Binder mutations at the tryptophan face of ribosomal silencing factor RsfS

The residue to look at first is a tryptophan on a strand of the target, ribosomal silencing factor RsfS. It offers a broad aromatic face, with acidic residues close by and a second tryptophan on a nearby helix. RsfS is a bacterial protein that quiets translation by binding the large ribosomal subunit. The binder is an 87-residue minibinder that meets this site with two of its helices. Every structure and every binding outcome described here is computed, not measured.

Target sequence, which may be one domain of the full protein: MQNEELVQLAVAALEDMKAKDITVIDVRGKTSVTDFMVIASGTSSRHVKSLADNVLEKVKEQGVRPIGSEGLDSGEWALLDLGDVVVHAMQVATRQFYDLERLWQGAEQSRAQHGGTQGYEPPDFDKE
Starting binder sequence: DELEEELREIKRELSDLRAIARYLEQAGEYLFSAVKEVAESEDPSEEEEEEIEELMEILIEFMEKFIERMYSLYQRMEAIVERMKRQ

The strand tryptophan is W77 of the target, and the helix tryptophan is W104. In the starting model, binder residues A19, I20, Y23 and F62 lie against W77, while Y23 and Y30 reach W104. Around this greasy center sit charged pairs: binder R18 and R22 with target E70, binder E61 with target R102, and binder R69 with target E76. At one edge, binder E29 hydrogen-bonds to target T31 and S32. Each mutant below is compared with the parent sequence, meaning the best design up to that point.

The first mutant carries R to E at position 22 and A to E at position 27, both on helix 1. Probably, this pair leaves the binder binding the target less tightly. In the parent sequence, R22 forms salt bridges with target E70 and D81 and lies along L79, while A27 only grazes L103 and W104. Neither new side chain is placed reliably, so the new contacts can't be read. A likely reason is that E22 sets a negative charge beside two target acids, though A27E may share the blame. The parent sequence stays unchanged.

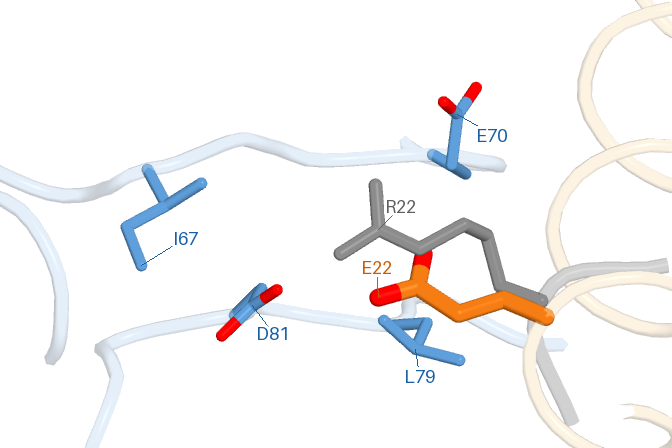
R to E at position 22, with target residues I67, E70, L79 and D81; the old side chain is gray, the new one orange and the target blue. Dashes in these pictures mark polar contacts in a single prediction; the text counts only contacts that most of the models share.

The next mutant has E to Q at position 29 on helix 1 and E to A at position 61 on helix 2. Its predicted affinity, set against the parent sequence, comes out behind. E29 hydrogen-bonds to target T31 and S32; Q29 keeps only its contact with V33. E61 pairs with target R102, and A61 touches nothing consistently. Both changes remove a negative charge along with polar contacts, which may explain the loss, but the two effects can't be separated. Neither mutation is kept.

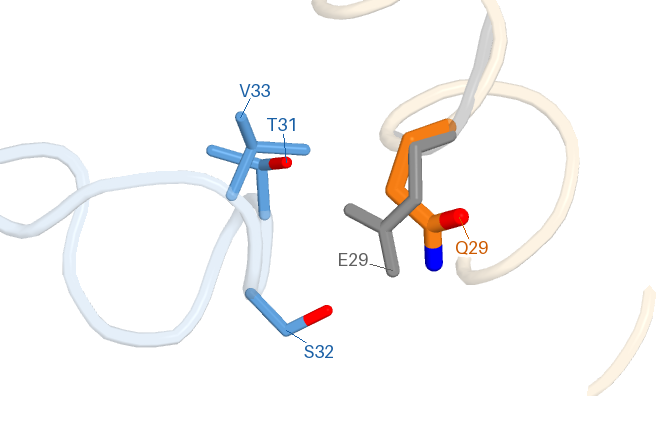
E to Q at position 29, beside target residues T31, S32 and V33.

Another mutant combines Y to E at position 30, on helix 1, with E to H at position 51, on helix 2. Its affinity probably sinks far below that of the parent sequence. Y30 lies against target K30, L103 and W104, whereas E51 has only a slight touch on A107. The model doesn't settle either replacement. Swapping an aromatic ring for a charged chain next to L103 and W104 is the likelier cause, but that remains an inference. The parent sequence stands.

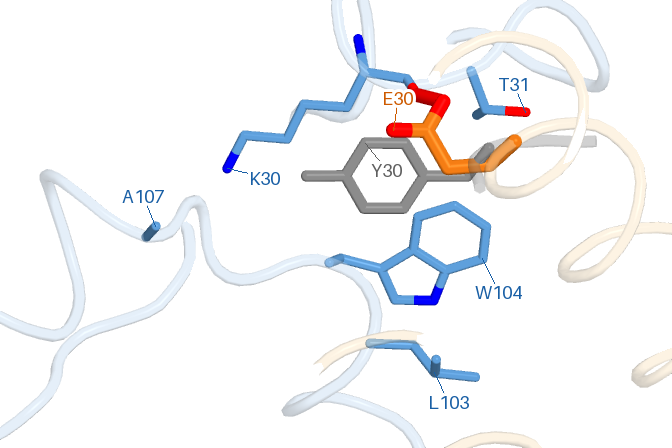
Y to E at position 30, with target residues K30, T31, L103, W104 and A107.

A single mutation follows: Y to S at position 23, in the middle of helix 1. In this model, it appears to leave the binder much worse at binding the target. Y23 rests on target W77, L100 and W104, and its side chain hydrogen-bonds to W104 and to the backbone of L100. S23 has no dependable placement. Serine is too small to replace the ring, which probably accounts for the large drop. Since nothing else changes, the result belongs to this position. Y23 stays.

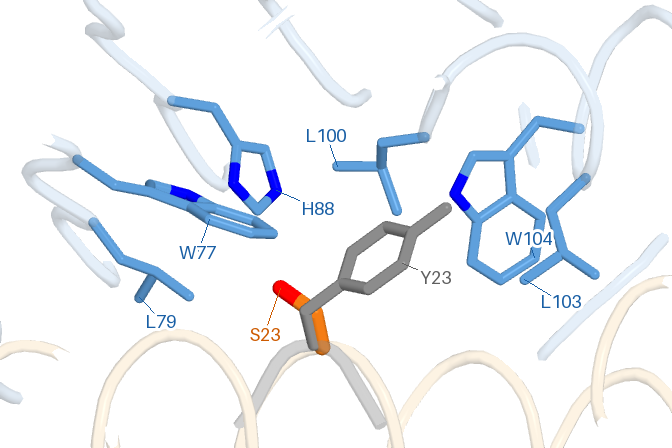
Y to S at position 23, with target residues W77, L79, H88, L100, L103 and W104.

The same position changes again in a mutant with Y to K at 23 and S to N at 15, also on helix 1. Probably, the pair leaves the binder binding the target far less tightly. S15 hydrogen-bonds to the backbone of target G71, and Y23 has the contacts just described. The new poses of both residues are uncertain. Lysine is long but carries no aromatic ring, so the loss fits what serine does at 23; the part played by N15 is unknown. The parent sequence is again retained.

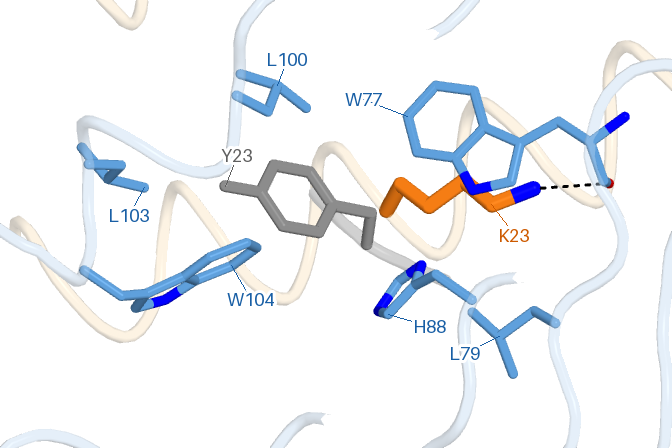
Y to K at position 23, with target residues W77, L79, H88, L100, L103 and W104.

The next mutant has Q to Y at position 26 and E to D at position 29, neighbors on helix 1. Its predicted affinity, set against the parent sequence, comes out ahead. Q26 touches target V33 and M37; Y26 keeps both and adds V86 and W104. D29 retains the hydrogen bonds to T31 and S32 that E29 makes, with a smaller footprint. The larger aromatic side chain at 26 plausibly helps, although the pair is not tested apart. Both mutations are carried forward.

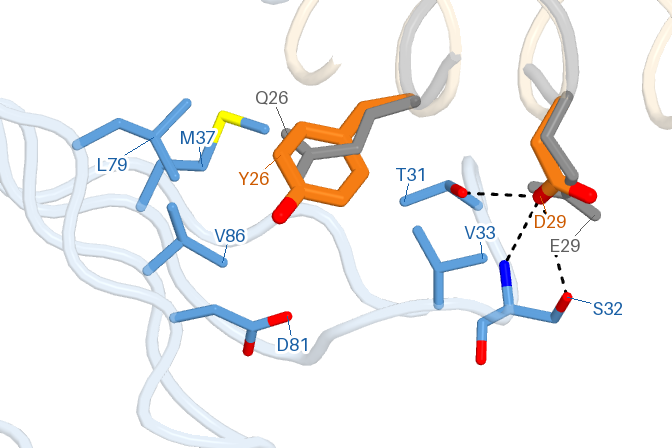
Q to Y at position 26 and E to D at position 29, with target residues T31, S32, V33, M37, L79, D81 and V86.

On that new parent sequence, a mutant brings D to F at position 16 and S to N at position 33, toward opposite ends of the helix 1 contact. Its affinity probably rises above that of the parent sequence. D16 hydrogen-bonds to target S74 but sits near the like-charged E76. F16 instead covers E76, W77, T94 and Y98, and N33 gains a hydrogen bond to the backbone of K30. Trading an acid near an acid for an aromatic ring near aromatics is a reasonable explanation, yet N33 may contribute too. Both mutations join the parent sequence.

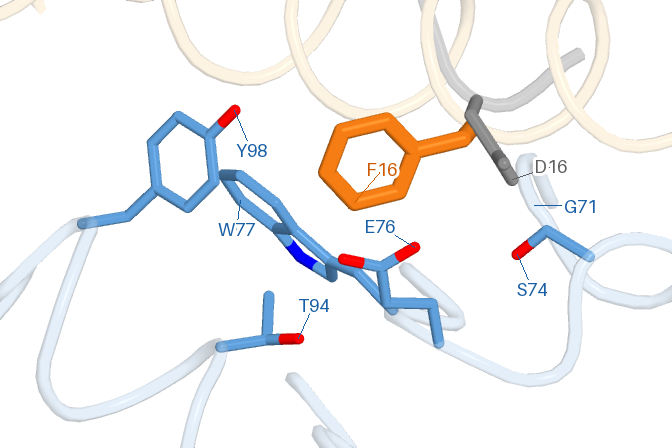
D to F at position 16, with target residues G71, S74, E76, W77, T94 and Y98.

Next come I to D at position 20 and Y to H at position 26, both on helix 1. In this model, the pair appears to leave the binder about as good at binding the target. D20 still touches W77 but loses Y98. H26 keeps V33 and V86 while giving up M37, L79, W104 and a hydrogen bond to D81. Small gains elsewhere, such as binder Y23 meeting target H88, might offset this, but the contacts don't really explain so even a result. Neither mutation is adopted.

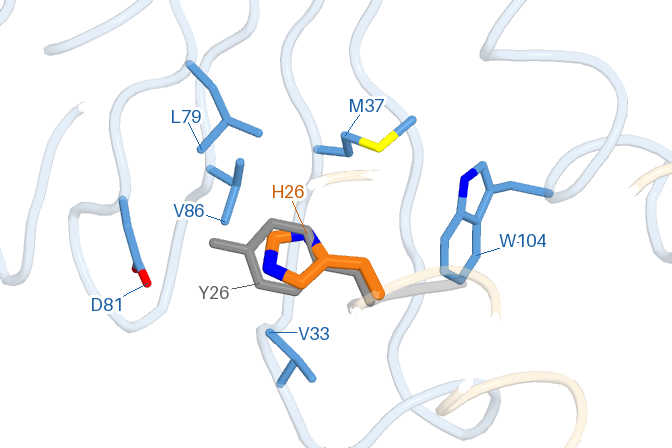
Y to H at position 26, with target residues V33, M37, L79, D81, V86 and W104.

On helix 2, a mutant pairs L to W at position 55 with F to T at position 62. Probably, these mutations leave the binder binding the target far less tightly. W55 keeps the contact with target L103 and adds A107. F62 lies against W77, Y98 and L100, but T62 scarcely reaches Y98. Losing a large aromatic side chain at 62 is the likeliest reason, though W55 isn't cleared of blame. The parent sequence keeps L55 and F62.

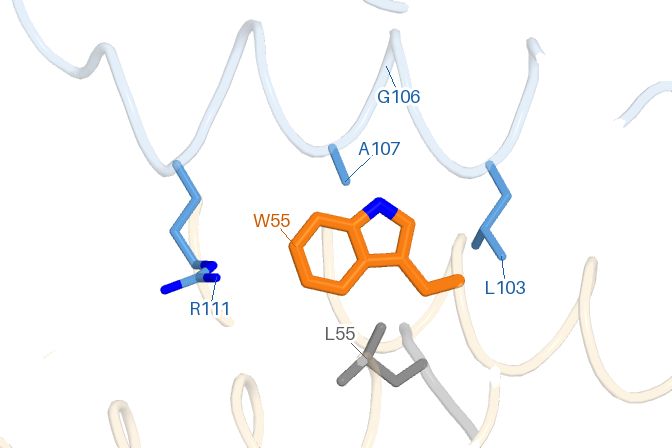
L to W at position 55, with target residues L103, G106, A107 and R111.

Then F to Q at position 16 is combined with Y to I at position 30, both on helix 1. The predicted affinity of this mutant, set against the parent sequence, comes out far behind. Q16 hydrogen-bonds to target S74 and to the backbone of W77, but it no longer meets T94 or Y98. I30 touches the same residues as Y30: K30, L103 and W104. Both positions lose an aromatic ring, which may be the common cause; the contacts can't divide the loss between them. F16 and Y30 remain.

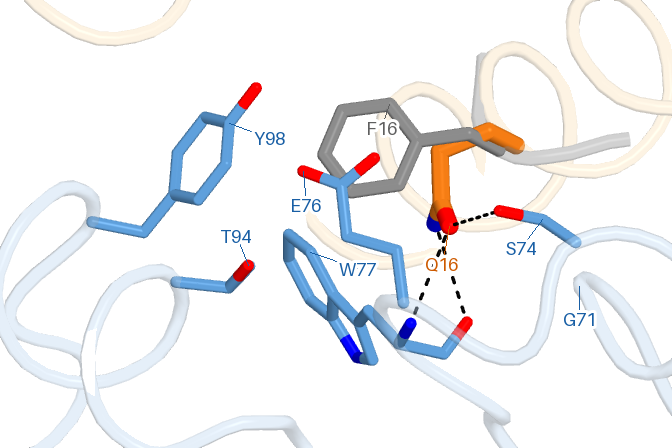
F to Q at position 16, with target residues G71, S74, E76, W77, T94 and Y98.

The following mutant has R to M at position 12 on helix 1 and K to A at position 65 on helix 2. Its affinity probably sinks below that of the parent sequence. M12 still touches target S74, as R12 does. K65 hydrogen-bonds to the backbone of F97 and lies along F97 and Y98; A65 keeps only F97. The short, uncharged alanine can't replace that hydrogen bond, a plausible reason for the loss, though R12M is not ruled out. The parent sequence is unchanged.

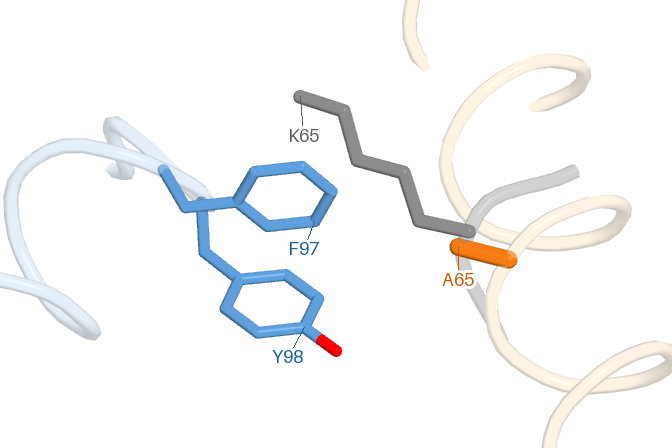
K to A at position 65, beside target residues F97 and Y98.

A lone mutation, Y to F at position 30, takes away just the hydroxyl group. In this model, it appears to leave the binder no better or worse at binding the target. F30 meets the same target residues as Y30, namely K30, L103 and W104. The ring is preserved, and the hydroxyl makes no hydrogen bond to the target in the parent model, so an even result is unsurprising. Tyrosine stays in the parent sequence.

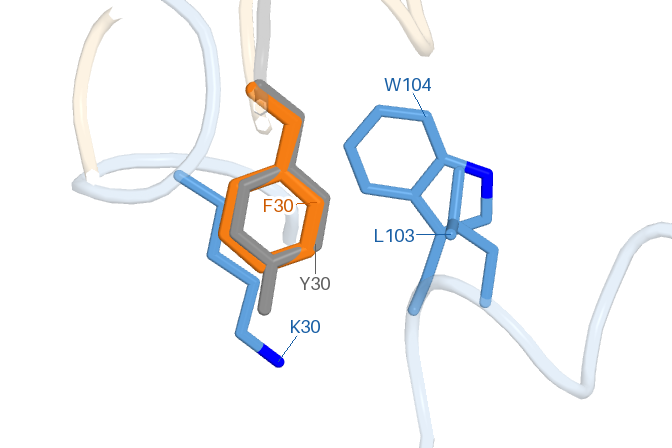
Y to F at position 30, with target residues K30, L103 and W104.

Two polar positions on helix 1 change next: S to D at 15 and R to Q at 22. Probably, the pair leaves the binder binding the target about as tightly. D15 hydrogen-bonds to the backbone of target G71, L72, D73 and S74, but its charge lies near E70 and D73. Q22 keeps L79 and loses the salt bridge with D81. Added hydrogen bonding at 15 may balance lost charge pairing at 22, but that is only an inference. Neither mutation is carried forward.

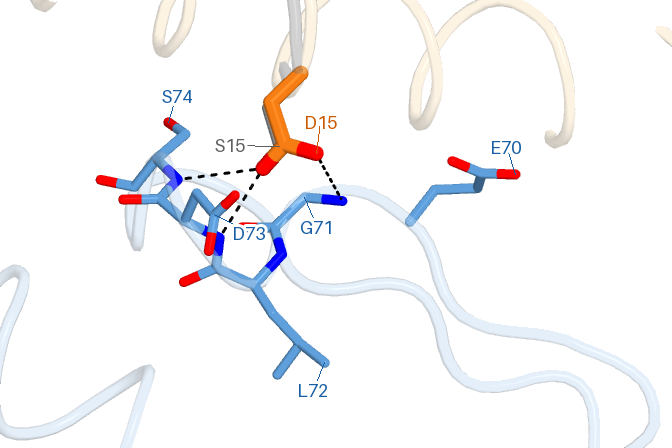
S to D at position 15, with target residues E70, G71, L72, D73 and S74.

Position 65 returns with K to L, alongside K to R at position 11 on helix 1. The predicted affinity of this mutant, set against the parent sequence, comes out behind. R11 barely reaches target D73, much as K11 does. L65 still covers F97 and Y98 but can't hydrogen-bond to the backbone of F97. Losing that polar link probably matters more than the similar greasy contact, though K11R is a second variable. K65 is kept.

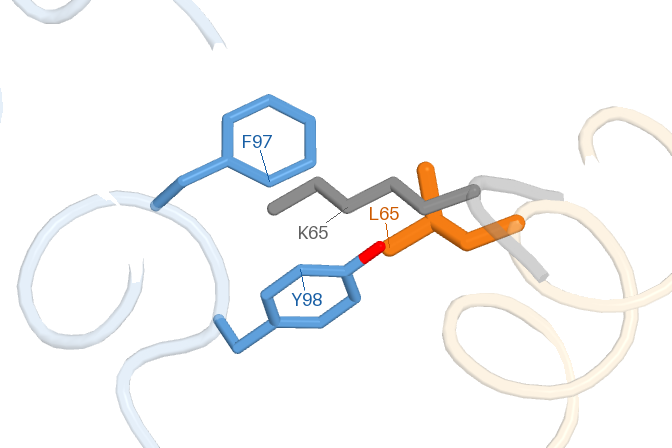
K to L at position 65, beside target residues F97 and Y98.

K to W at position 65 is then tried by itself. Its affinity probably sinks below that of the parent sequence. W65 lies on target F97 and Y98, just as K65 does, but the hydrogen bond to the F97 backbone is gone. A larger aromatic surface evidently doesn't compensate in the model, perhaps because the lysine's polar, charged end is missing. This mutant ties the loss to position 65 alone, and the lysine stays.

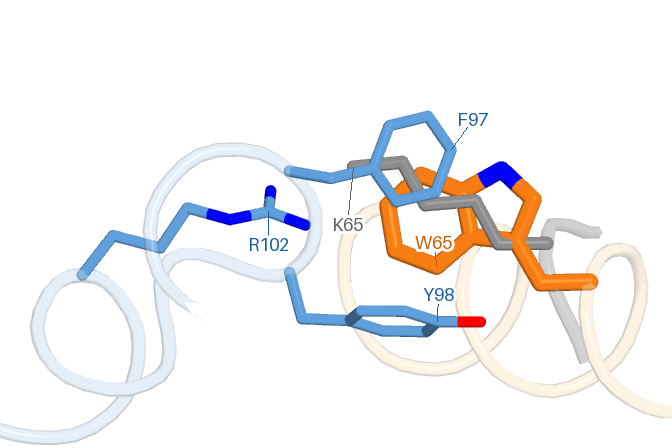
K to W at position 65, with target residues F97, Y98 and R102.

Back on helix 1, another single mutation changes I to F at position 20. In this model, it appears to leave the binder better at binding the target. F20 touches W77 and Y98, the same target residues as I20. Its larger aromatic side chain probably suits those two rings better. The gain comes despite the loss of a backbone hydrogen bond between binder S15 and target G71. F20 enters the parent sequence.

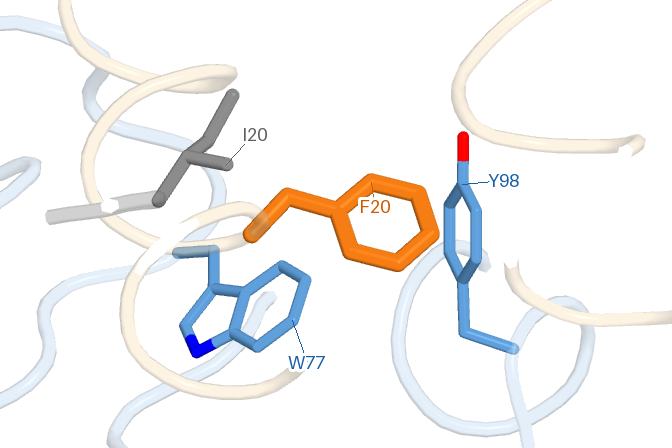
I to F at position 20, with target residues W77 and Y98.

One more helix 1 mutation is V to I at position 35. Probably, it leaves the binder binding the target about as tightly. Neither V35 nor I35 makes a lasting contact with the target, so adding a little greasy bulk there gives the interface nothing to work with. The parent sequence keeps its valine.

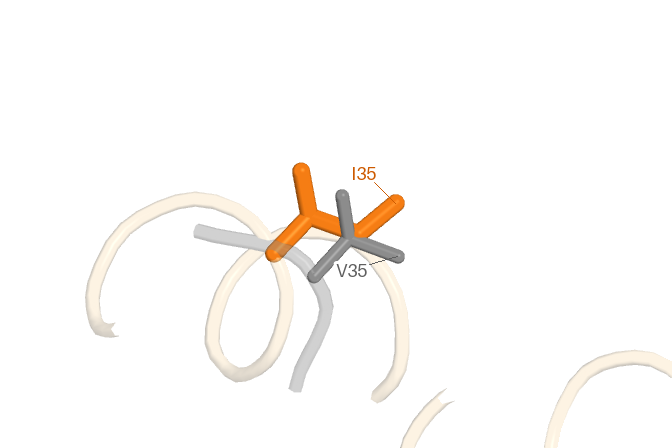
V to I at position 35, where no target residue lies close enough to be drawn.

The best design overall is therefore the parent sequence that gained F20. It carries D16F, I20F, Q26Y, E29D and S33N, and its binding is predicted to be far better than that of the starting design.

Final binder sequence: DELEEELREIKRELSFLRAFARYLEYAGDYLFNAVKEVAESEDPSEEEEEEIEELMEILIEFMEKFIERMYSLYQRMEAIVERMKRQ

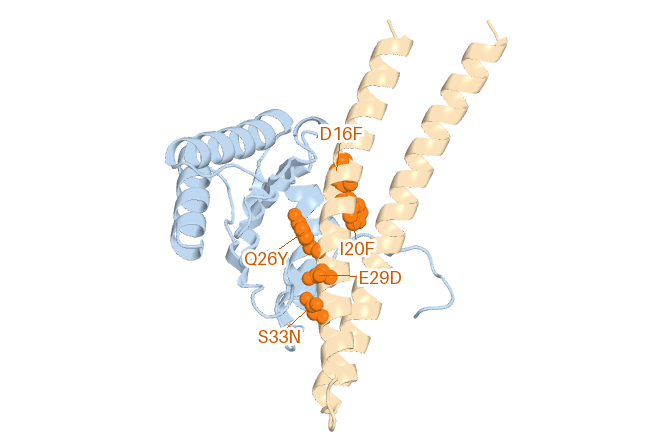
The whole final complex, with the target pale blue, the binder pale orange and the side chains that differ from the start shown as orange spheres.

What this target wants, as far as the predictions go, is an aromatic stripe along helix 1 facing W77, Y98 and W104. Y23 is the firmest requirement: serine alone costs a great deal, and lysine fails in company. Position 20 favors phenylalanine over isoleucine, on single-mutation evidence, though aspartate there is tolerated alongside Y26H. Position 30 accepts tyrosine or phenylalanine; glutamate and isoleucine look poor, but each arrives with another mutation. Phenylalanine at 16 and tyrosine at 26 look favorable with similar doubt, and histidine at 26 holds level in its pair. On helix 2, F62 looks worth keeping, since its only replacement, threonine, comes with a large loss shared with L55W.

Around that stripe, the predictions favor charge and polarity matched to the target. K65 should stay lysine: alanine, leucine and tryptophan all fall behind, the last by itself. Its hydrogen bond to F97 is absent from the final model, however, so the reason is less certain than the preference. Arginine at 22 suits target E70 and D81; glutamine is tolerated alongside S15D, while glutamate is best avoided. A short acid at 29 can serve T31 and S32, and E61 can pair with R102, though neither is tested alone. Position 35 offers little, because it doesn't reach the target.